User: An isoleucine in a loop marks the binding site on this target, an archaeal cupredoxin domain-containing protein. How does this 69-residue minibinder meet it?

Target: MKKLTILLTLLLLAACAQEVQERPTTIPQIEITVPKADFPDKPQYEPPPSAPVEKTTEHKIDATIDGYKPSEITVNKGDKVKLTVLAIDIPHAFTMPAYNINEELKVGEDVIIEFTADKEGTFTFYCDKPGHDMRGKLTVK

Starting binder: NPEVDRFRREAVRAMQRFPRMSRGEQEEATAYLEREVIRLYRRNAGDPRAQRRLLRYMRAFLGYAAEYQ

The predicted pose of the binder on its target:
Amino acid sequence: MKKLTILLTLLLLAACAQEVQERPTTIPQIEITVPKADFPDKPQYEPPPSAPVEKTTEHKIDATIDGYKPSEITVNKGDKVKLTVLAIDIPHAFTMPAYNINEELKVGEDVIIEFTADKEGTFTFYCDKPGHDMRGKLTVK
Amino acid sequence: NPEVDRFRREAVRAMQRFPRMSRGEQEEATAYLEREVIRLYRRNAGDPRAQRRLLRYMRAFLGYAAEYQ
């Protein structure tokens, strides 16, 4: 902790250097509260982090009596998502109301689900078959 | 847990065959799985994870079987 204390003291000394600016009020008053004076005028050409991320992301999901595998999927907002869902052992379902998805899964048949991840958040998907306690999460960030 | 793993396989197999079973066979399969889940649940009293697995498989079987009423 003592090293942190010293660091804070040094920062205070830097603030003192700024006090040299006390050339008081030579400035106007109306200094209009011009808030953008402190802001560089060119923040606009900052492309990352929003590199174009609109791409198709593919995810395979297996459904068994033990649940979905994987049970958690993360994508970026704007992604075009392609899920390939396969019921391995018995019929299941894949329901995700947030994206209006409700599909039956017959054993051995891949089901292709495509949508654009246009809503941020964490959304539950589940099986609506009676007695099937199966759920997973889609996270769109 | 080999006993729970076997129960899983038996429940899955019963569900896979259920649509092609006669009503009598369906009743026999259901009764067998009901006896087994009770027996295995009691044998695994010190293993809550095993007990949850047993109930998970039994609930899935019963829900599946109800579609063939």

Model: Every structure and effect on binding here is computed, a judgment of a predicted interface rather than a measurement. That isoleucine is target Ile65. Binder Arg8 and Val12 in helix 1 lie against it, as do Tyr57 and Ala60 in helix 3, while polar contacts reach target Asp66, Asp89 and Asp133. This design is the first incumbent, the best so far, on which each round's replacements are made.

User: What comes of p.Val12Trp, p.Arg56Lys, p.Arg59Lys and p.Tyr64Phe?

Model: A large predicted loss, with no reliable placement of the binder. Its Arg56 hydrogen-bonds to the backbone of target Ile65 and Asp133. Lysine keeps the charge but may not bridge those loops, and tryptophan may crowd Ile65 where valine fits.

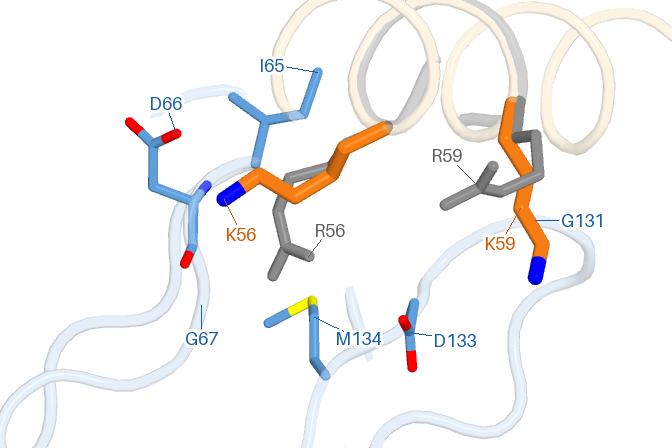
p.Arg56Lys and p.Arg59Lys on the incumbent's pose, with old side chains gray, new ones orange and target residues, including Ile65 and Asp133, blue. Each close-up shows one of several predicted models, with close polar atoms joined by dashes; the text counts only contacts that most of the models share.

User: And p.Arg56His, p.Tyr57Ile, p.Ala60Asn and p.Gly63Val, all in helix 3?

Model: The modelled interaction gets much weaker, and the pose is uncertain. Isoleucine cannot supply binder Tyr57's side-chain hydrogen bond to target Asp66, histidine lacks arginine's reach, and asparagine brings a polar group beside target Ile65. Any of these could contribute.

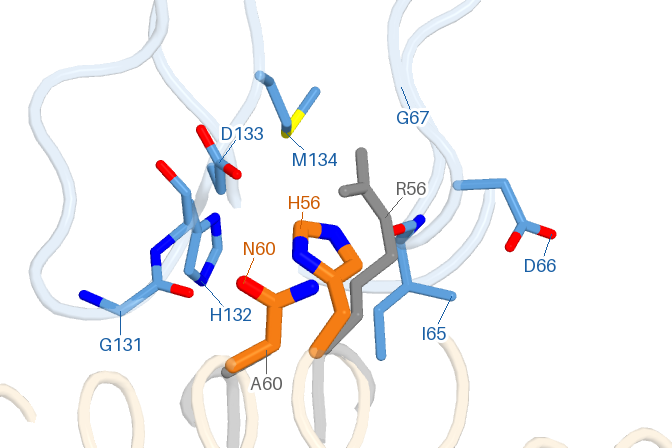
p.Arg56His and p.Ala60Asn on the incumbent's pose, near target Ile65, Gly131 and Asp133.

User: What about p.Ala45Arg alone, in a binder loop?

Model: Predicted binding is essentially unchanged. Neither side chain keeps in touch with the target, and the starting design stays.

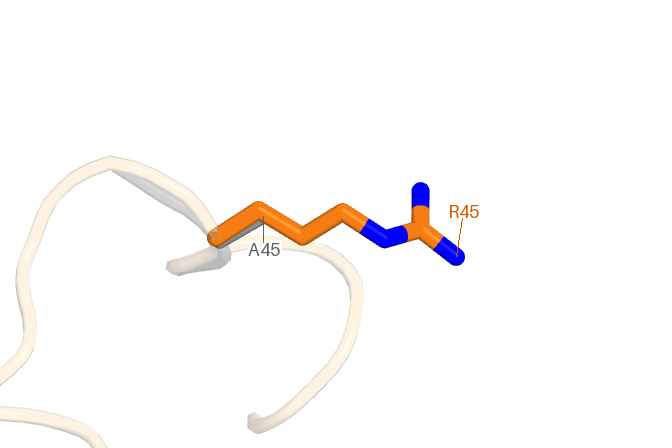
p.Ala45Arg, with the old binder overlaid on the new pose.

User: How do p.Tyr57Phe, p.Arg59Leu, p.Ala60Leu and p.Glu67Pro fare?

Model: They underperform badly in silico, leaving no dependable pose. Phenylalanine lacks the hydroxyl for bonding to target Asp66, and leucine may overfill alanine's space by target Ile65 and Gly131. Binder Arg59 and Glu67 only graze the target, though proline could also distort the end of helix 3.

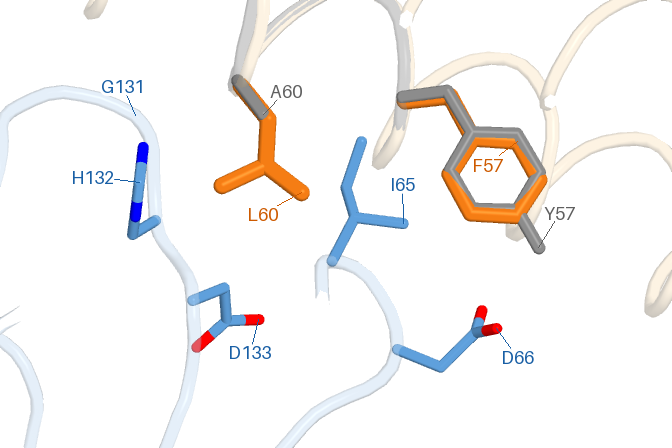
p.Ala60Leu and p.Tyr57Phe on the incumbent's pose, beside target Ile65, Asp66 and Gly131.

User: What happens with p.Arg8Thr, p.Arg56Lys, p.Arg59Met and p.Tyr64Val?

Model: The predicted loss is large, and the binder's position is unresolved. Threonine cannot reproduce binder Arg8's salt bridge to target Asp66. Removing several arginines facing an acidic site is a plausible cause, though none is tested separately here.

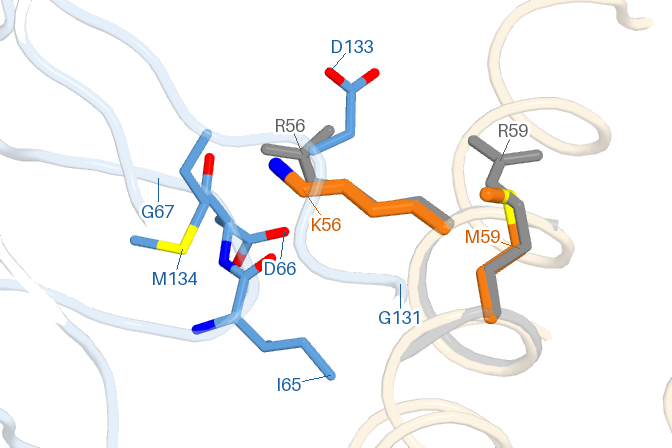
p.Arg56Lys and p.Arg59Met on the incumbent's pose, with target Asp66, Gly131 and Asp133.

User: And p.Arg8Leu, p.Gln16Arg, p.Tyr57Met and p.Arg59His?

Model: The modelled interaction is far weaker, without a trustworthy pose. Leucine and methionine could still cover target Ile65, but cannot replace the polar bonds to target Asp66. Binder Gln16's hydrogen bond to the backbone of target Asp89 is also at risk.

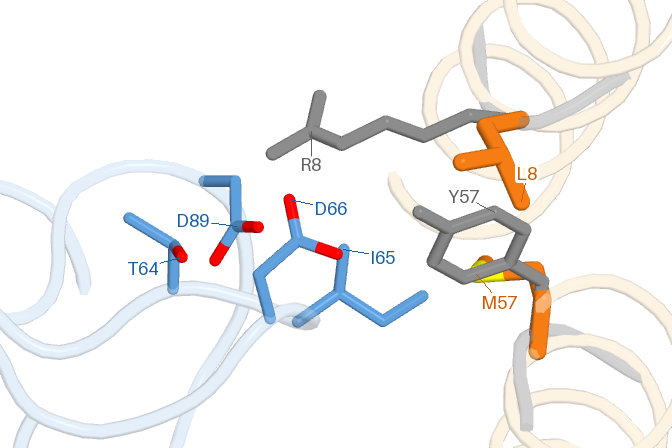
p.Arg8Leu and p.Tyr57Met on the incumbent's pose, by target Ile65, Asp66 and Asp89.

User: What does p.Ala45Glu do in the loop?

Model: It underperforms heavily in silico, and no clear pose emerges. Binder Ala45 has no lasting target contact, so contacts do not explain this. Since arginine is tolerated here, added negative charge may be unfavorable against an acidic site.

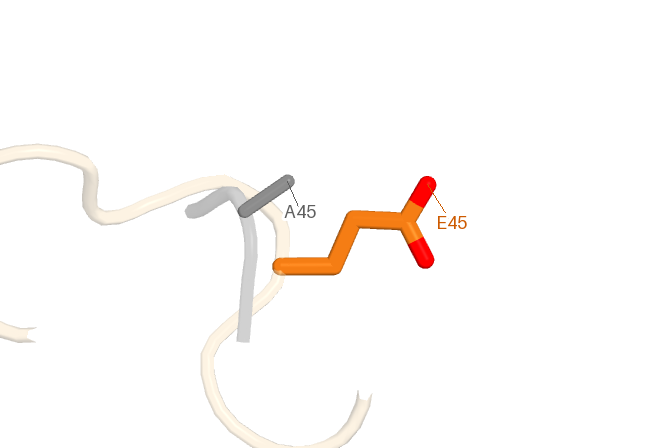
p.Ala45Glu on the incumbent's pose.

User: How about p.Arg56Asn, p.Arg59Met, p.Ala60His and p.Glu67Trp?

Model: That is a predicted loss, and the binder shifts. Its Asn56 keeps the backbone hydrogen bond to target Ile65 but not to Asp133, perhaps for lack of length. Binder His60 rests against target Ile65 and His132 without alanine's backbone bond to Gly131. Binder Met59 only brushes that glycine, and Trp67 finds no steady partner.

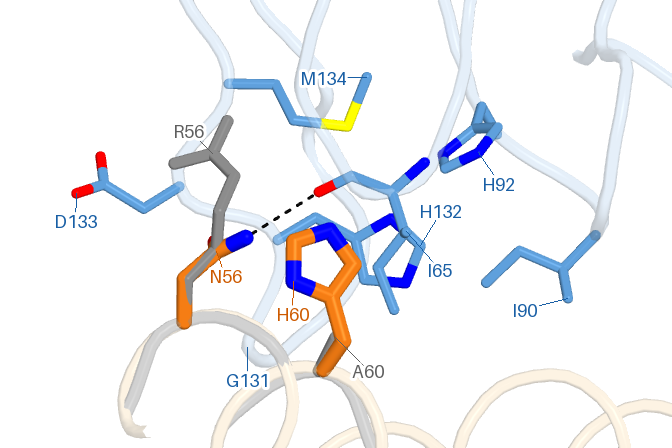
p.Ala60His and p.Arg56Asn near target Ile65, His132 and Asp133, with the old binder overlaid on the new pose.

User: In helix 1, what follows from p.Arg8Tyr, p.Val12Trp, p.Met15Ile and p.Gln16Asn?

Model: A much weaker modelled interaction, with no settled placement. The charge that pairs with target Asp66 goes, and the new rings may crowd target Ile65. Shorter side chains at binder positions 15 and 16 may also fall short of their respective target partners, Ile90 and Asp89.

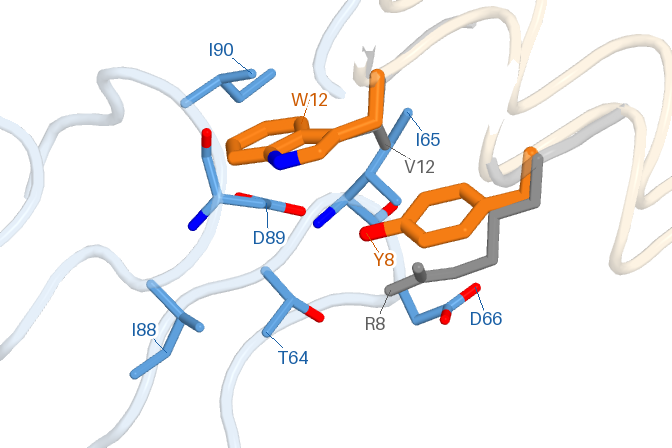
p.Arg8Tyr and p.Val12Trp on the incumbent's pose, beside target Ile65, Asp66 and Asp89.

User: And p.Arg59Tyr by itself?

Model: The predicted loss is large. Arginine lightly touches target Pro130, Gly131 and Asp133, whereas tyrosine misses the aspartate. The pose moves, and binder Arg56 gains a salt bridge to target Asp66 while losing its bond to the Asp133 backbone. Binder Arg59 may therefore help position helix 3, perhaps through its charge.

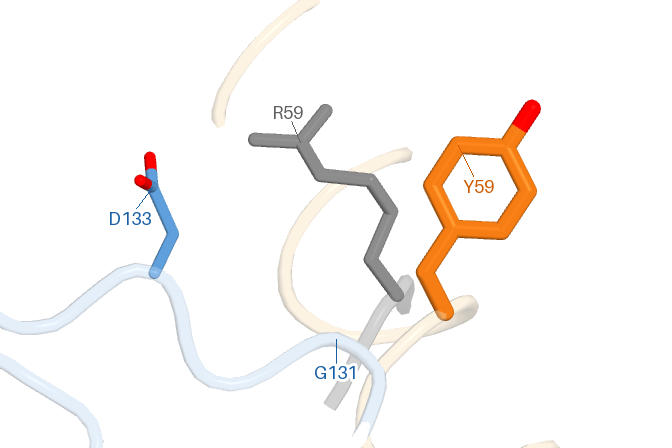
p.Arg59Tyr beside target Gly131 and Asp133.

User: What of p.Arg56Tyr, p.Ala60Asp, p.Gly63Ser and p.Tyr64Asp?

Model: This variant greatly underperforms in silico and cannot be placed with confidence. It removes the arginine linking target Ile65 and Asp133, and puts aspartates where the binder meets nonpolar target Ile65 and Pro91. Burying those charges near an acidic surface is probably costly.

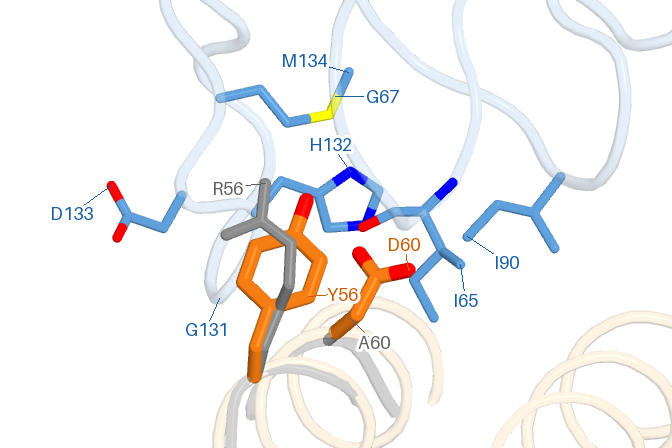
p.Arg56Tyr and p.Ala60Asp on the incumbent's pose, near target Ile65, Gly131 and Asp133.

User: What comes of p.Val12Ile, p.Gln26Arg, p.Arg42Glu and p.Ala45Arg?

Model: A predicted gain, and all four carry into the new incumbent. Binder Ile12, one carbon larger than valine, keeps contact with target Ile65 and also reaches Asp89. Binder positions 26 and 42 in helix 2 and 45 in the loop make no persistent contact before or after. Fuller packing is a likely explanation, but this round does not isolate it.

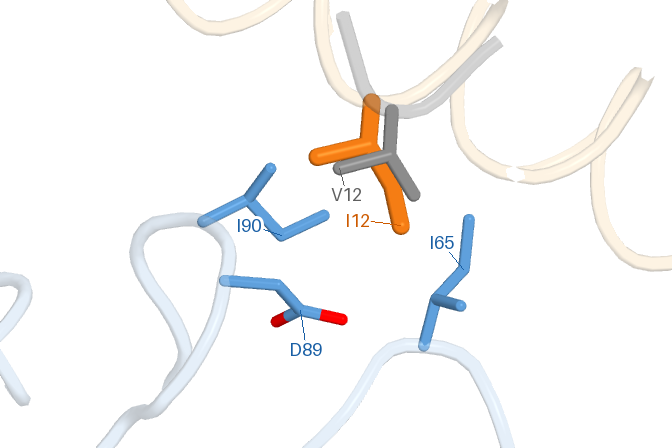
p.Val12Ile among target Ile65, Asp89 and Ile90.

User: From there, how do p.Ile12Tyr, p.Gln16Tyr, p.Arg56His and p.Ala60Leu do?

Model: The modelled interaction weakens sharply, leaving the pose in doubt. Histidine is unlikely to match binder Arg56, which here bonds to the backbone of target Ile65, Asp66 and Asp133. The other replacements add bulk around target Ile65 and Asp89, where room may be limited.

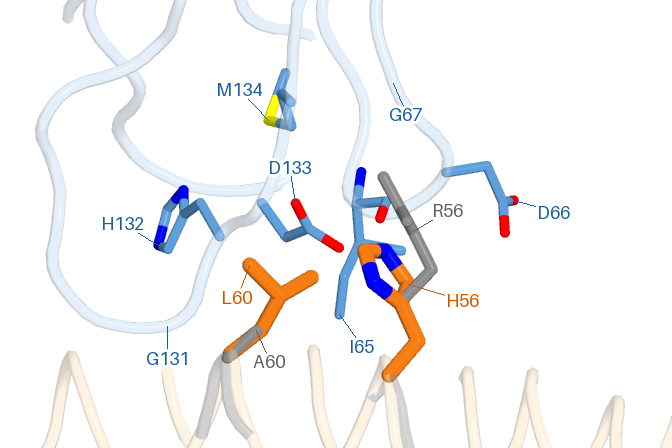
p.Arg56His and p.Ala60Leu on the incumbent's pose, with target Ile65, Asp66 and Asp133.

User: And p.Asp5Arg, p.Arg8Phe, p.Ile12Arg and p.Gly63Tyr?

Model: They underperform in silico, in a shifted pose. Binder Phe8 loses arginine's contact with target Ile65 and its salt bridges, here to Asp66 and Asp89. Binder Arg12 lies against target Ile88 instead of Ile65 and Asp89, while binder Gln16 and Arg56 lose their backbone bonds to target Asp89 and Asp133, respectively. New contacts apparently do not compensate: binder Tyr63 meets target Pro130 and Gly131, binder Gln16 meets target Val107, and binder Arg53 pairs with target Asp66. Binder position 5 stays uninvolved.

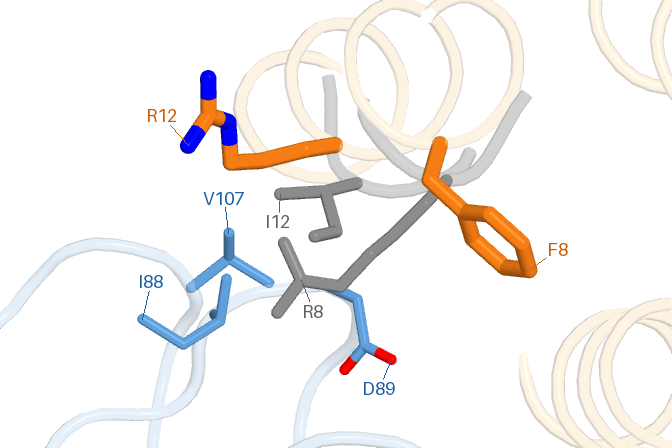
p.Ile12Arg and p.Arg8Phe near target Ile88, Asp89 and Val107, with the old binder overlaid on the new pose.

User: What does p.Tyr64Leu do, late in helix 3?

Model: It outperforms the incumbent in silico and takes its place. Tyrosine rests on target Pro91, whereas leucine merely skims target Pro130, so added contact does not explain the result. A smaller side chain that favors helices may let helix 3 sit more comfortably.

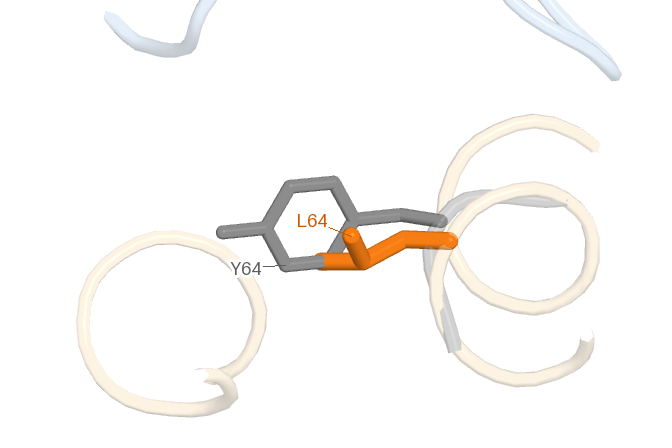
p.Tyr64Leu, with the old binder overlaid on the new pose.

User: And p.Leu55Met in the same helix?

Model: The modelled interaction holds about level, so the incumbent stays. Both side chains are hydrophobic, and neither consistently engages the target.

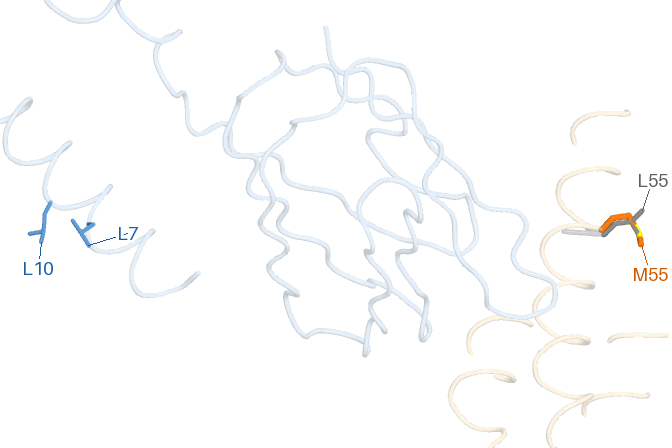
p.Leu55Met with target Leu7 and Leu10.

User: What about p.Arg59Glu?

Model: It brings a large predicted loss and no credible pose. In the incumbent, Arg59 lies against target Gly131, near Asp133, which would probably repel glutamate. Since uncharged tyrosine also fares poorly here, the position seems to benefit from arginine's charge or shape.

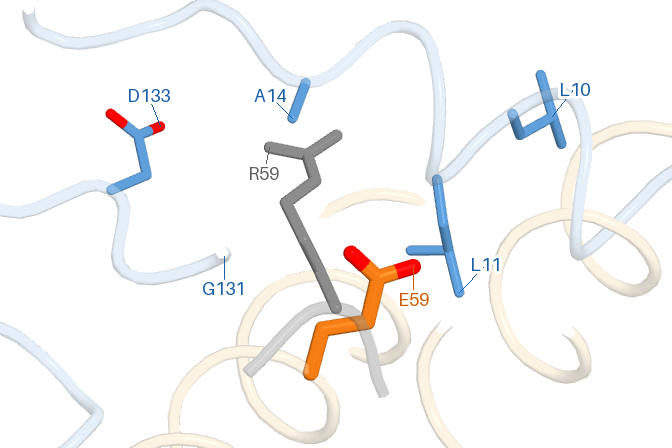
p.Arg59Glu on the incumbent's pose, with target residues including Gly131 and Asp133.

User: How does p.Ile12Leu compare?

Model: It roughly ties in silico, and isoleucine is retained. Leucine keeps the contacts with target Ile65 and Asp89 and adds Ile90, suggesting that either medium-sized aliphatic side chain fills the space adequately.

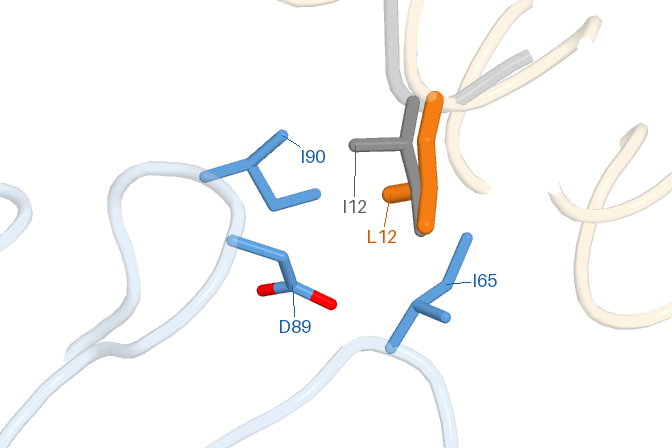
p.Ile12Leu among target Ile65, Asp89 and Ile90.

User: And p.Ile38Met in helix 2?

Model: There is no appreciable predicted change, and it is not kept. Neither residue has a stable contact with the target.

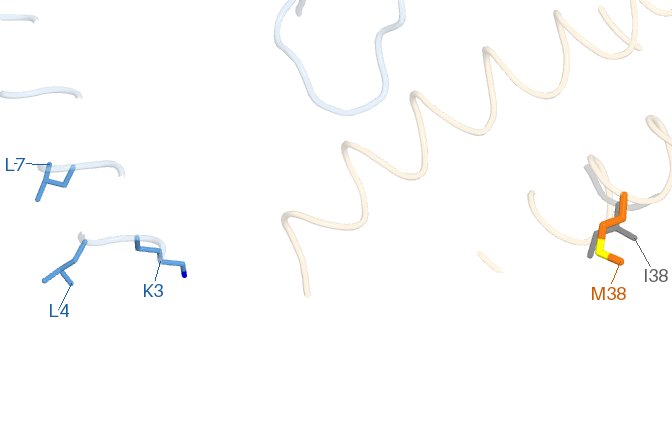
p.Ile38Met with target Lys3, Leu4 and Leu7.

User: Which design comes out best overall?

Model: The one carrying p.Val12Ile, p.Gln26Arg, p.Arg42Glu, p.Ala45Arg and p.Tyr64Leu. It far outperforms the start in silico, with a confidently predicted interface.

Final binder: NPEVDRFRREAIRAMQRFPRMSRGEREEATAYLEREVIRLYERNRGDPRAQRRLLRYMRAFLGLAAEYQ

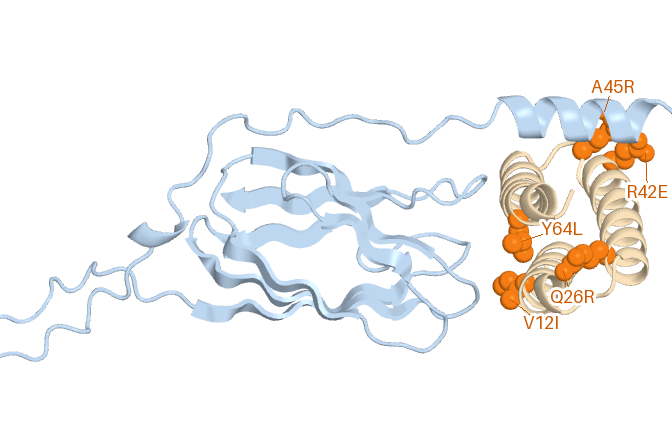
The whole final complex, with the target pale blue, the binder pale orange and side chains that differ from the start as orange spheres.

User: So what does this target want from a binder?

Model: The predictions favor close nonpolar packing around target Ile65, bordered by partners for the acidic loops. In binder helix 1, that means isoleucine or leucine at position 12, Met15 against target Ile90, Arg8 pairing with target Asp66, and Gln16 bonding to the backbone of target Asp89.

In binder helix 3, they favor the long reach of Arg56 between the backbones of target Ile65 and Asp133, Tyr57 for both packing and a hydrogen bond to target Asp66, Arg59 beside target Gly131, and a small Ala60. Leucine is preferred to tyrosine at binder position 64. Single replacements support the choices at positions 12, 59 and 64; the others rest on contacts and grouped replacements, so they are less certain.

The predictions argue against giving up the interface arginines, crowding binder positions 12 and 60 with large side chains, or placing glutamate at binder position 59 or 45, even though the latter makes no steady contact with the target.